The target was a DUF3718 domain-containing protein from Bowmanella, or possibly one domain of it: MLALKKLTCALVLCSPLYVSAKPLYVPTDDSIGTRLCVSAAMDIPIRFHRLQQHSGLTLSYIAKELRCNGESIGDFAYEAGNTYVAKRLNRHNPKATYTEIKDIAKQKDADKEKIIHVSGS

The starting binder was a nanobody of 119 residues: EVQLVESGGGVVQPGGSLRLSCAASGFTLSDVYLYWYRQAAGIERELIASITYDGTTYYVDSVKGRFTISRDNSENTMYLQMNSLRAEDTGLYYCAAFDLFSPKPSLYWGQGTLVTVSS

Modelled complex:
Amino acid sequence: MLALKKLTCALVLCSPLYVSAKPLYVPTDDSIGTRLCVSAAMDIPIRFHRLQQHSGLTLSYIAKELRCNGESIGDFAYEAGNTYVAKRLNRHNPKATYTEIKDIAKQKDADKEKIIHVSGS
Amino acid sequence: EVQLVESGGGVVQPGGSLRLSCAASGFTLSDVYLYWYRQAAGIERELIASITYDGTTYYVDSVKGRFTISRDNSENTMYLQMNSLRAEDTGLYYCAAFDLFSPKPSLYWGQGTLVTVSS
Repeated sequence: MLALKKLTCALVLCSPLYVSAKPLYVPTDDSIGTRLCVSAAMDIPIRFHRLQQHSGLTLSYIAKELRCNGESIGDFAYEAGNTYVAKRLNRHNPKATYTEIKDIAKQKDADKEKIIHVSGS
Repeated sequence: EVQLVESGGGVVQPGGSLRLSCAASGFTLSDVYLYWYRQAAGIERELIASITYDGTTYYVDSVKGRFTISRDNSENTMYLQMNSLRAEDTGLYYCAAFDLFSPKPSLYWGQGTLVTVSS
């Protein structure tokens, strides 16, 4: 009875900490650039690949030229935690900040559970 | 040709429940990102819940634990179950869909359904 209340306080120590680090990415417009950026942030690799093929744009062109909120798409994907997609993109972008090698970075400060509005150009 | 139609709004007392529906035609909901927005009078439209194609859900803090987003692929319909309704939940509720693979437009909106929570 009263011990349950004390065990409840101990539940603070047992709270699952493994969820909800991932922001929600939301498009600001209908452009193919925005669609590629949202996909690079949130899609599993096969869906990103499917969109890239559907777009008619090469992976190399996208990696070098597309900006997601002002960043290269590969770096944008890396910051979103989509590391497989990010690595594939960044192999095609010599200006990439985040590469497969441990020259990572320093990730931006811990992302909060936030809504990120996405514009690709 | 592509449409989203909301329904299920109405008047309820605080603490009550409503279930909103968003029926889609012209595309398949199972392959898109889905959203519920609400707009109170004099305030800009705000995102309140989202569900991705893989079933991952997102809720803003003000509705978390009270609202549940879901979809039924056989009916091509998304739902918002709203429990423990409060006066501040009053507003016009919109569904939206973002289809990465559609030629323009890729972002679709419903017309809205009104929810009024008053004693």

Residues are numbered sequentially along each chain, not by an antibody scheme. The target's site included a helical face bearing Arg35, Val38, Met42, Arg47, Arg50 and Leu51, loop residues Asp30 and Asp43, and strands carrying Leu24 through Pro27 and Ile115. The binder's three CDR loops covered the helical face, and parts of them joined its framework against the strands.

All structures and binding outcomes here were predicted by computer, not measured. Each mutant carried two substitutions in the template, the best binder up to that point, so neither could be judged alone.

The first mutant changed Tyr58 to Asp in CDR2 and Leu100 to Glu in CDR3. Tyr58 had rested on target Leu24 and Ile115, and Leu100 on target Arg35, Ser39 and Leu51. With these substitutions, the binder likely ranked far below the template. No reliable bound arrangement emerged, perhaps because carboxylates are costly to bury against nonpolar side chains.

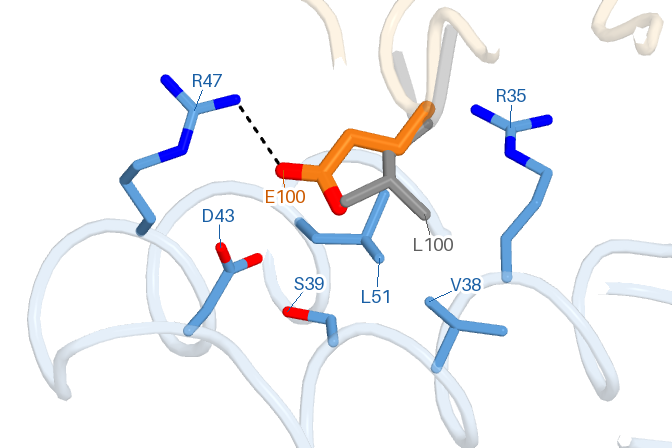
Leu100 to Glu, with the old side chain gray, the new one orange, and target residues including Arg35, Ser39 and Leu51 blue. In every panel, a dashed line is a polar contact in that particular model; the text follows the consensus of the predictions, so the two can differ.

Next came Tyr53 to Gln in CDR2 and Phe98 to Tyr in CDR3. Tyr53 had hydrogen-bonded to target Asp43 and leaned on Arg47, while Phe98 lay against target Pro27, Arg35 and Val38. This variant was predicted to bind better, and it became the template. Gln53 only grazed the old partners, whereas Tyr98 kept the ring's packing. Elsewhere, binder Tyr33 gained target Val38, although binder Asp31 lost its salt bridge to target Arg47. The gain may have reflected a small resettling of the interface.

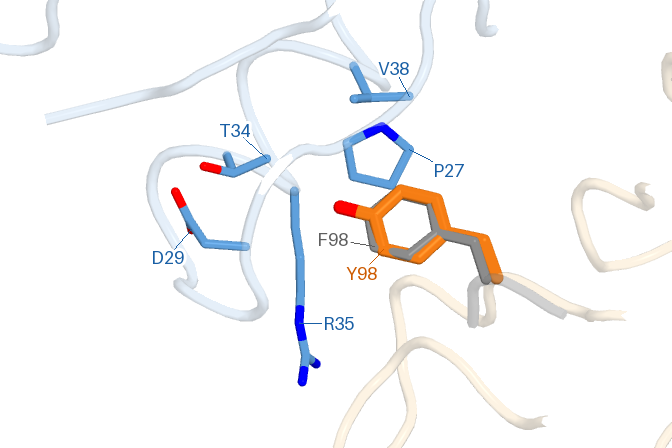
Phe98 to Tyr, beside target Pro27, Asp29, Arg35 and Val38.

Tyr58 to Arg was paired with Phe101 to Tyr in CDR3. In this template, Tyr58 had lain along target Lys22, Pro23 and Leu24, and Phe101 against target Arg50, Leu51 and His54. The pair was predicted to outperform the template and was carried forward. Arg58 lay on target Lys22 and Leu24 and hydrogen-bonded to the Pro23 backbone, while Tyr101 kept the ring's neighbours. Binder Asp31 also regained its bridge to target Arg47. Arginine, like tyrosine, offers a packing surface and a hydrogen-bond donor, which may have suited this stretch of backbone.

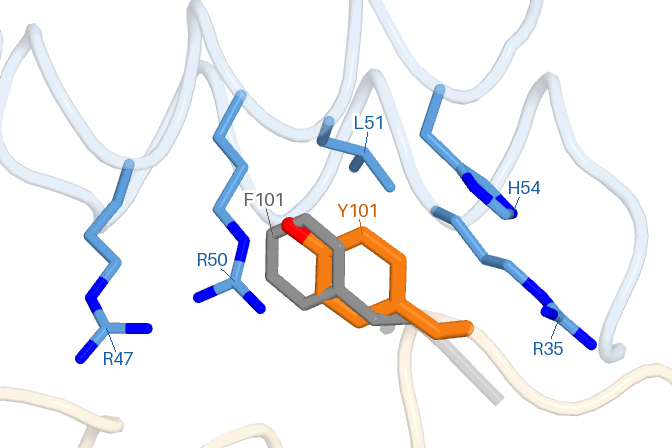
Phe101 to Tyr, beside target Arg50, Leu51 and His54.

Within CDR3, Leu100 to Trp was combined with Ser102 to Arg. Both old residues had made backbone hydrogen bonds to target Arg35, and the leucine also touched target Leu51. With these changes, the binder likely fell far below the template, and it could not be placed with confidence. Tryptophan may have been too bulky, and the new arginine may have been repelled by target Arg35.

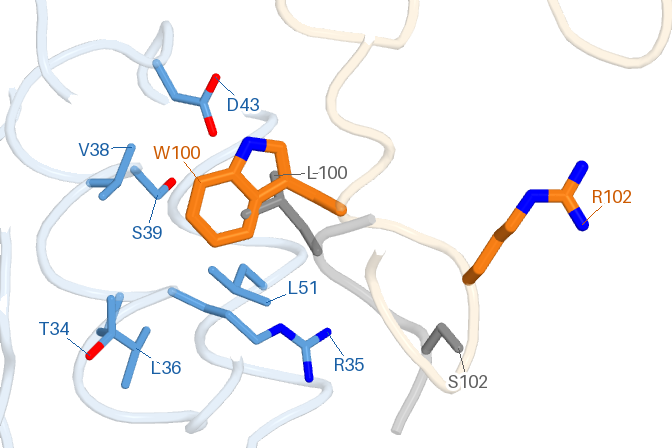
Leu100 to Trp and Ser102 to Arg, near target Arg35, Ser39 and Leu51.

Another mutant changed Tyr33 to Gly in CDR1 and Ser106 to His in CDR3. Tyr33 had covered target Val38, Met42 and Asp43, hydrogen-bonding to the aspartate, and Ser106 had touched target Asp30. Predicted binding was far worse, with no dependable model of the complex. Glycine removed both ring and hydroxyl, a plausible cause, though the histidine may have contributed.

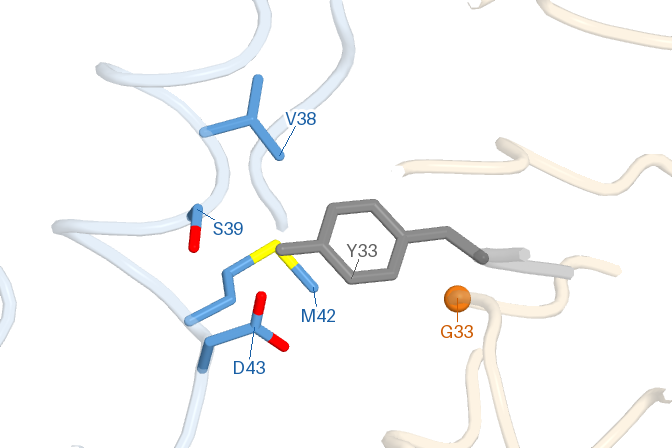
Tyr33 to Gly, beside target Val38, Ser39, Met42 and Asp43.

Thr56 to Asp in CDR2 came with Pro105 to Ser in CDR3. Thr56 had lacked a stable partner, and Pro105 had only brushed target Asp30. In the prediction this set outperformed the template, and so replaced it. Asp56 formed a salt bridge with target Lys22, while Ser105 remained peripheral. The new charge pair seemed the likelier explanation, particularly as it could offset the positive charge of binder Arg58 near that lysine.

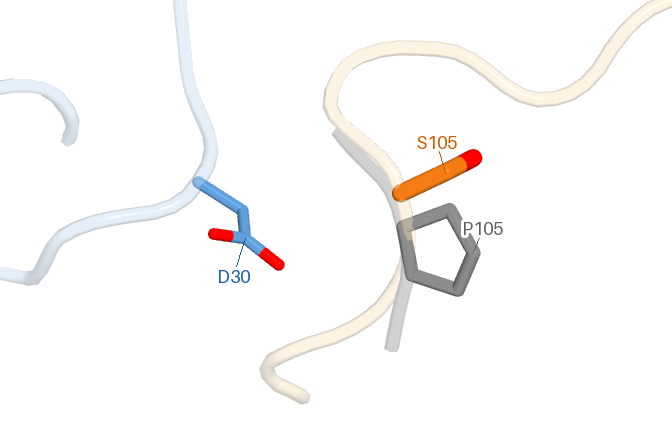
Pro105 to Ser, near target Asp30.

Val32 to Ser in CDR1 was tried with Ser102 to Gly. Val32 had made no lasting contact, and Ser102 by now only skimmed target Arg35. With these substitutions, the binder likely ranked alongside the template, which was retained. Ser32 found no partner either, and Gly102 made a backbone hydrogen bond to target Arg35. Neither old side chain appeared to contribute much.

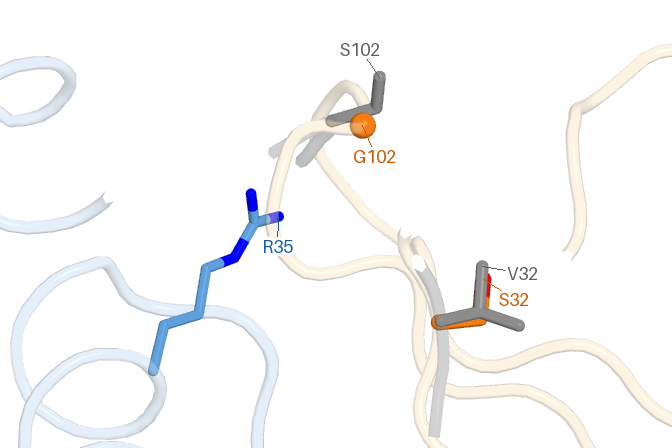
Ser102 to Gly and Val32 to Ser, with target Arg35.

The next mutant changed Tyr33 to Val and, in CDR3, Pro103 to His. Tyr33 had spanned target Val38, Met42 and Asp43, while Pro103 had scarcely reached target Asp30 and Arg35. This variant was predicted to bind far worse. Val33 merely grazed target Met42, His103 made only glancing contacts, and binder Gln53 lost its hydrogen bond to target Asp43. Together with the glycine mutant, this suggested that position 33 needed tyrosine's reach or its hydroxyl.

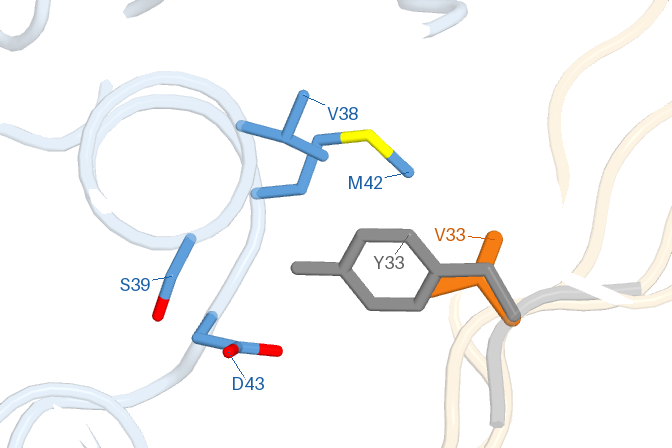
Tyr33 to Val, beside target Val38, Ser39, Met42 and Asp43.

Ser30 to Asp in CDR1 accompanied Ser102 to Asp. The serines had lightly touched target Arg47 and Arg35, respectively. The pair was computed to roughly match the template and was not kept. Binder Asp30 made a backbone hydrogen bond to target Arg47, and Asp102 stayed marginal. Neither formed a salt bridge, which may explain why acids near arginines brought no clear benefit.

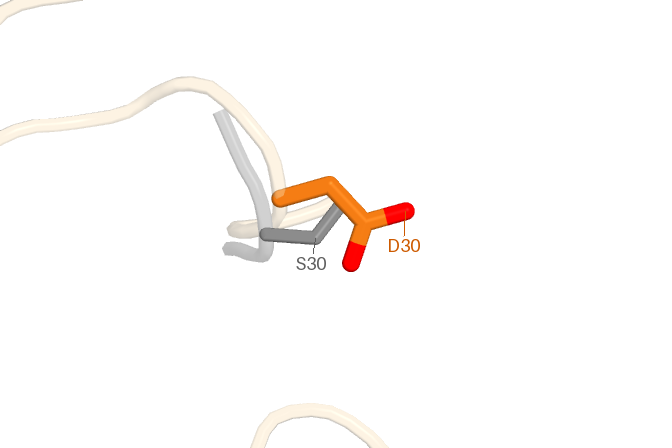
Ser30 to Asp, with no target residue near enough to be drawn.

Asp31 to Gln in CDR1 was combined with Gln53 to Leu. Asp31 had formed a salt bridge with target Arg47, and in this template Gln53 hydrogen-bonded to target Asp43 and Arg47. With both replaced, the binder likely ranked far below the template. Gln31 had no steady partner, and Leu53 only rested against target Arg47. Losing polar partners for these charged target residues was the probable cost.

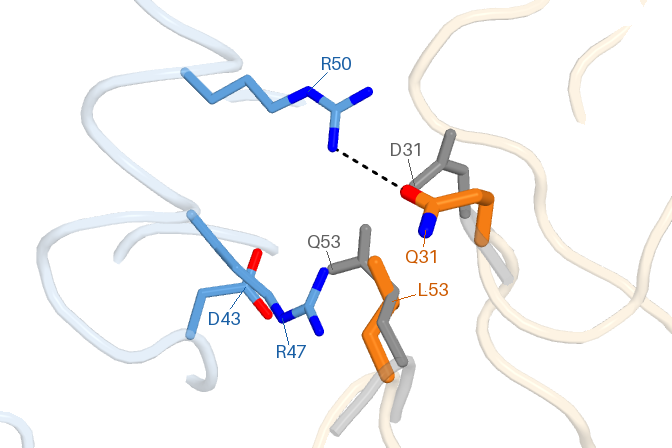
Gln53 to Leu and Asp31 to Gln, near target Asp43, Arg47 and Arg50.

Then came Arg58 to Leu and Ser105 to Arg. Arg58 had contacted target Lys22, Leu24 and Met42 and bonded to the Pro23 backbone, while Ser105 had brushed target Asp30. Modelled binding was far worse. Leu58 still touched target Lys22 and Leu24 but lost Met42 and the hydrogen bond, and binder Asp31 lost its salt bridge. Arg105 hovered by target Asp30 and Arg35. The missing donor at 58 or the added positive charge near target Arg35 could have been responsible.

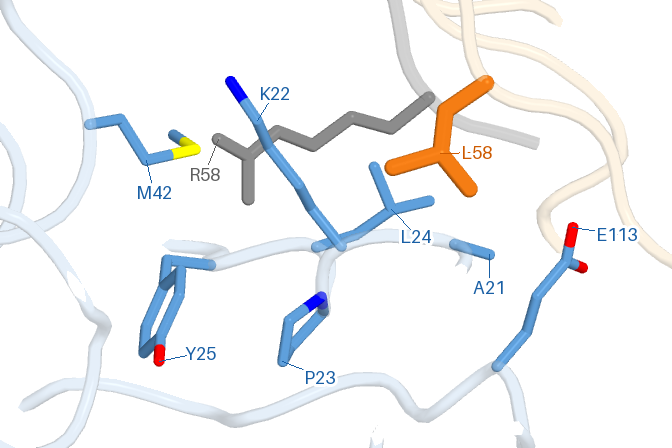
Arg58 to Leu, beside target Lys22, Pro23, Leu24 and Met42.

Tyr35 to Trp in CDR1 was paired with Tyr59 to Met in CDR2. Tyr35 had hydrogen-bonded to the backbone of target Tyr25, and Tyr59 had grazed target Leu24. This set was predicted to underperform the template. Trp35 exchanged the hydrogen bond for packing against target Val26 and Pro27, and Met59 made a backbone hydrogen bond to target Glu113. Binder Asp61 also came close to that glutamate, so repulsion, or the larger ring's bulk, may have outweighed the new contacts.

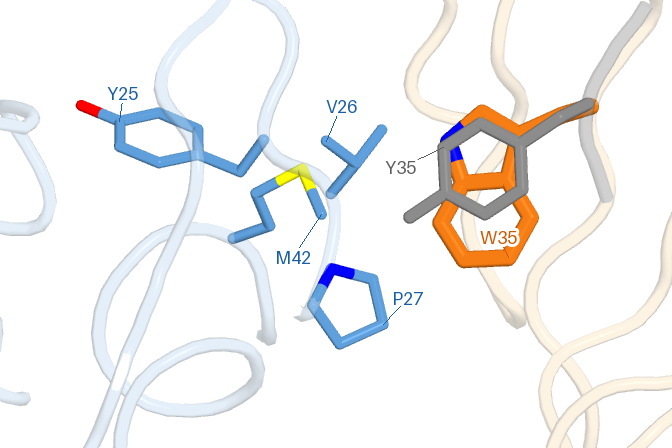
Tyr35 to Trp, beside target Tyr25, Val26, Pro27 and Met42.

Within CDR2, Thr52 to Ser was combined with Asp54 to Lys. Thr52 had rested on target Met42, and Asp54 had formed a salt bridge with target Arg47 despite lying near target Asp43. With these substitutions, the binder likely ranked far beneath the template. Ser52 lost steady contact, and Lys54 lay against target Ile44. The charge reversal removed the bridge and serine lacked threonine's methyl group, so both may have mattered.

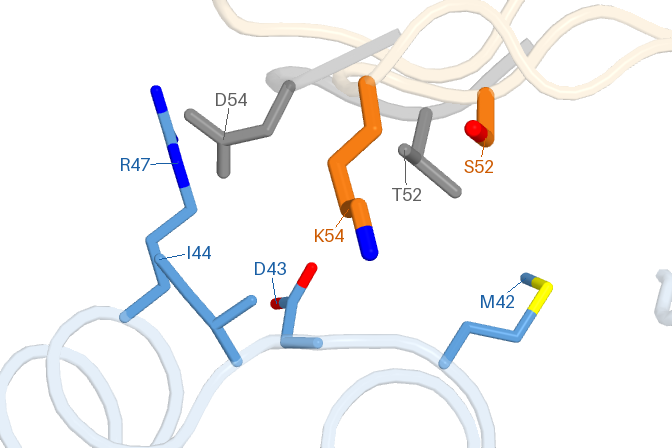
Asp54 to Lys and Thr52 to Ser, near target Met42, Asp43, Ile44 and Arg47.

Gln53 to Tyr restored a starting residue, alongside Lys104 to Ser in CDR3. Gln53 had bonded to target Asp43 and Arg47, whereas Lys104 had hardly reached target Asp30. The variant was expected to bind far worse. Tyr53 hydrogen-bonded only to target Asp43, Ser104 stayed peripheral, and binder Tyr33 and Thr52 lost packing contacts. As with leucine, the replacement did not reproduce glutamine's bonding to both charged residues, and the ring may also have displaced its neighbours.

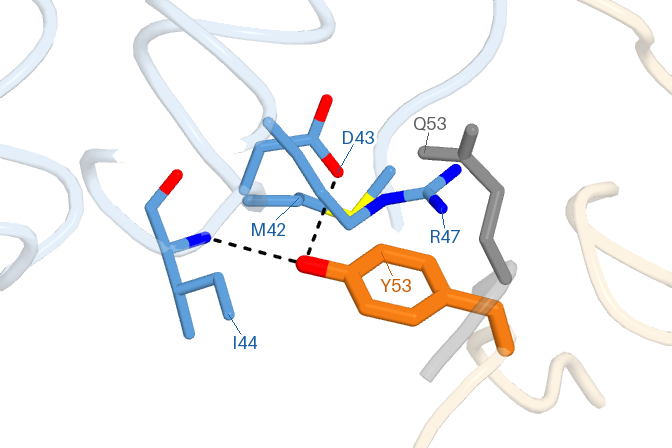
Gln53 to Tyr, beside target Met42, Asp43, Ile44 and Arg47.

Tyr35 to Phe came with Leu107 to Trp in CDR3. Tyr35 had bonded to the target's Tyr25 backbone, and Leu107 had skimmed target Pro27. The pair was predicted to perform about as well as the template, which stayed in place. Phe35 lost the hydrogen bond, while Trp107 settled on target Val26 and Pro27. Either the hydroxyl mattered little or the new packing compensated for it.

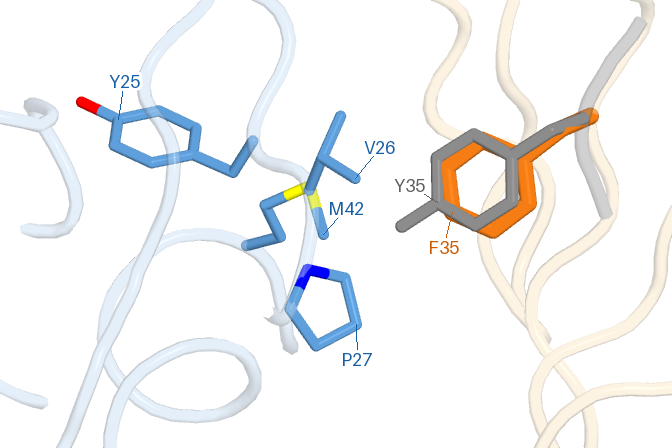
Tyr35 to Phe, beside target Tyr25, Val26, Pro27 and Met42.

Ser50 to Arg in CDR2 was tried with Tyr101 to Phe. Ser50 had just reached target Leu24, and Tyr101 had lain on target Leu51 and His54. With these changes, the binder likely ranked far below the template. Phe101 kept those partners and added target Arg50. The new binder arginine pressed on target Met42, while binder Tyr33, Thr52 and Asp54 each lost some packing. Crowding by that arginine seemed the likelier cause, since earlier templates had accommodated Phe101.

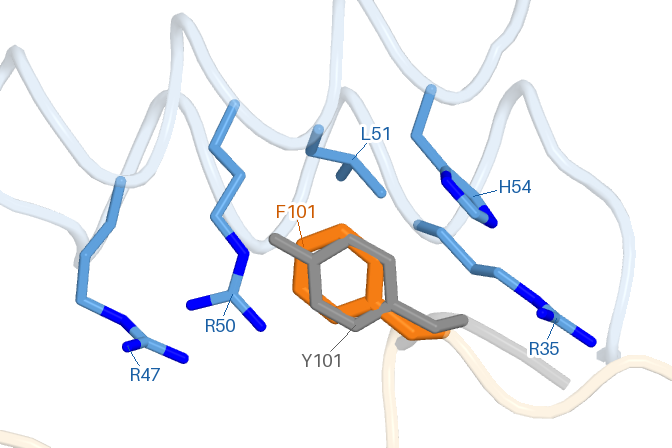
Tyr101 to Phe, beside target Arg50, Leu51 and His54.

The best design overall was the sixth mutant: EVQLVESGGGVVQPGGSLRLSCAASGFTLSDVYLYWYRQAAGIERELIASITQDGDTRYVDSVKGRFTISRDNSENTMYLQMNSLRAEDTGLYYCAAYDLYSPKSSLYWGQGTLVTVSS

It carried Tyr53 to Gln, Thr56 to Asp, Tyr58 to Arg, Phe98 to Tyr, Phe101 to Tyr and Pro105 to Ser. It was predicted to bind far better than the starting nanobody, with a confidently modelled interface.

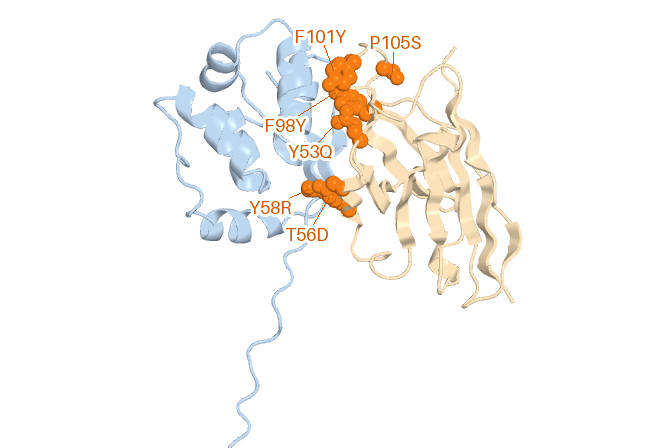
The whole final complex, with the target pale blue, the binder pale orange, and side chains that differ from the start as orange spheres.

The predictions favored a binder with a packed centre: tyrosine at 33 over target Val38, Met42 and Asp43, an aromatic ring at 98 against target Pro27, Arg35 and Val38, and leucine at 100 with an aromatic ring at 101 around target Leu51. Around that centre they favored well-placed polar groups. These were acids at 31 and 54 for target Arg47, glutamine at 53 between target Asp43 and Arg47, an acid at 56 for target Lys22, and a long hydrogen-bond donor at 58 for the target's Pro23 backbone.

Binder positions 30, 32 and 107 tolerated the changes tried, as 102 did glycine or aspartate and 35 did phenylalanine. With the caution that every substitution had a companion, the predictions argued against shrinking 33, putting charge or extra bulk at 100, crowding 35 or 50, shortening 58, or removing the polar partners of target Arg47.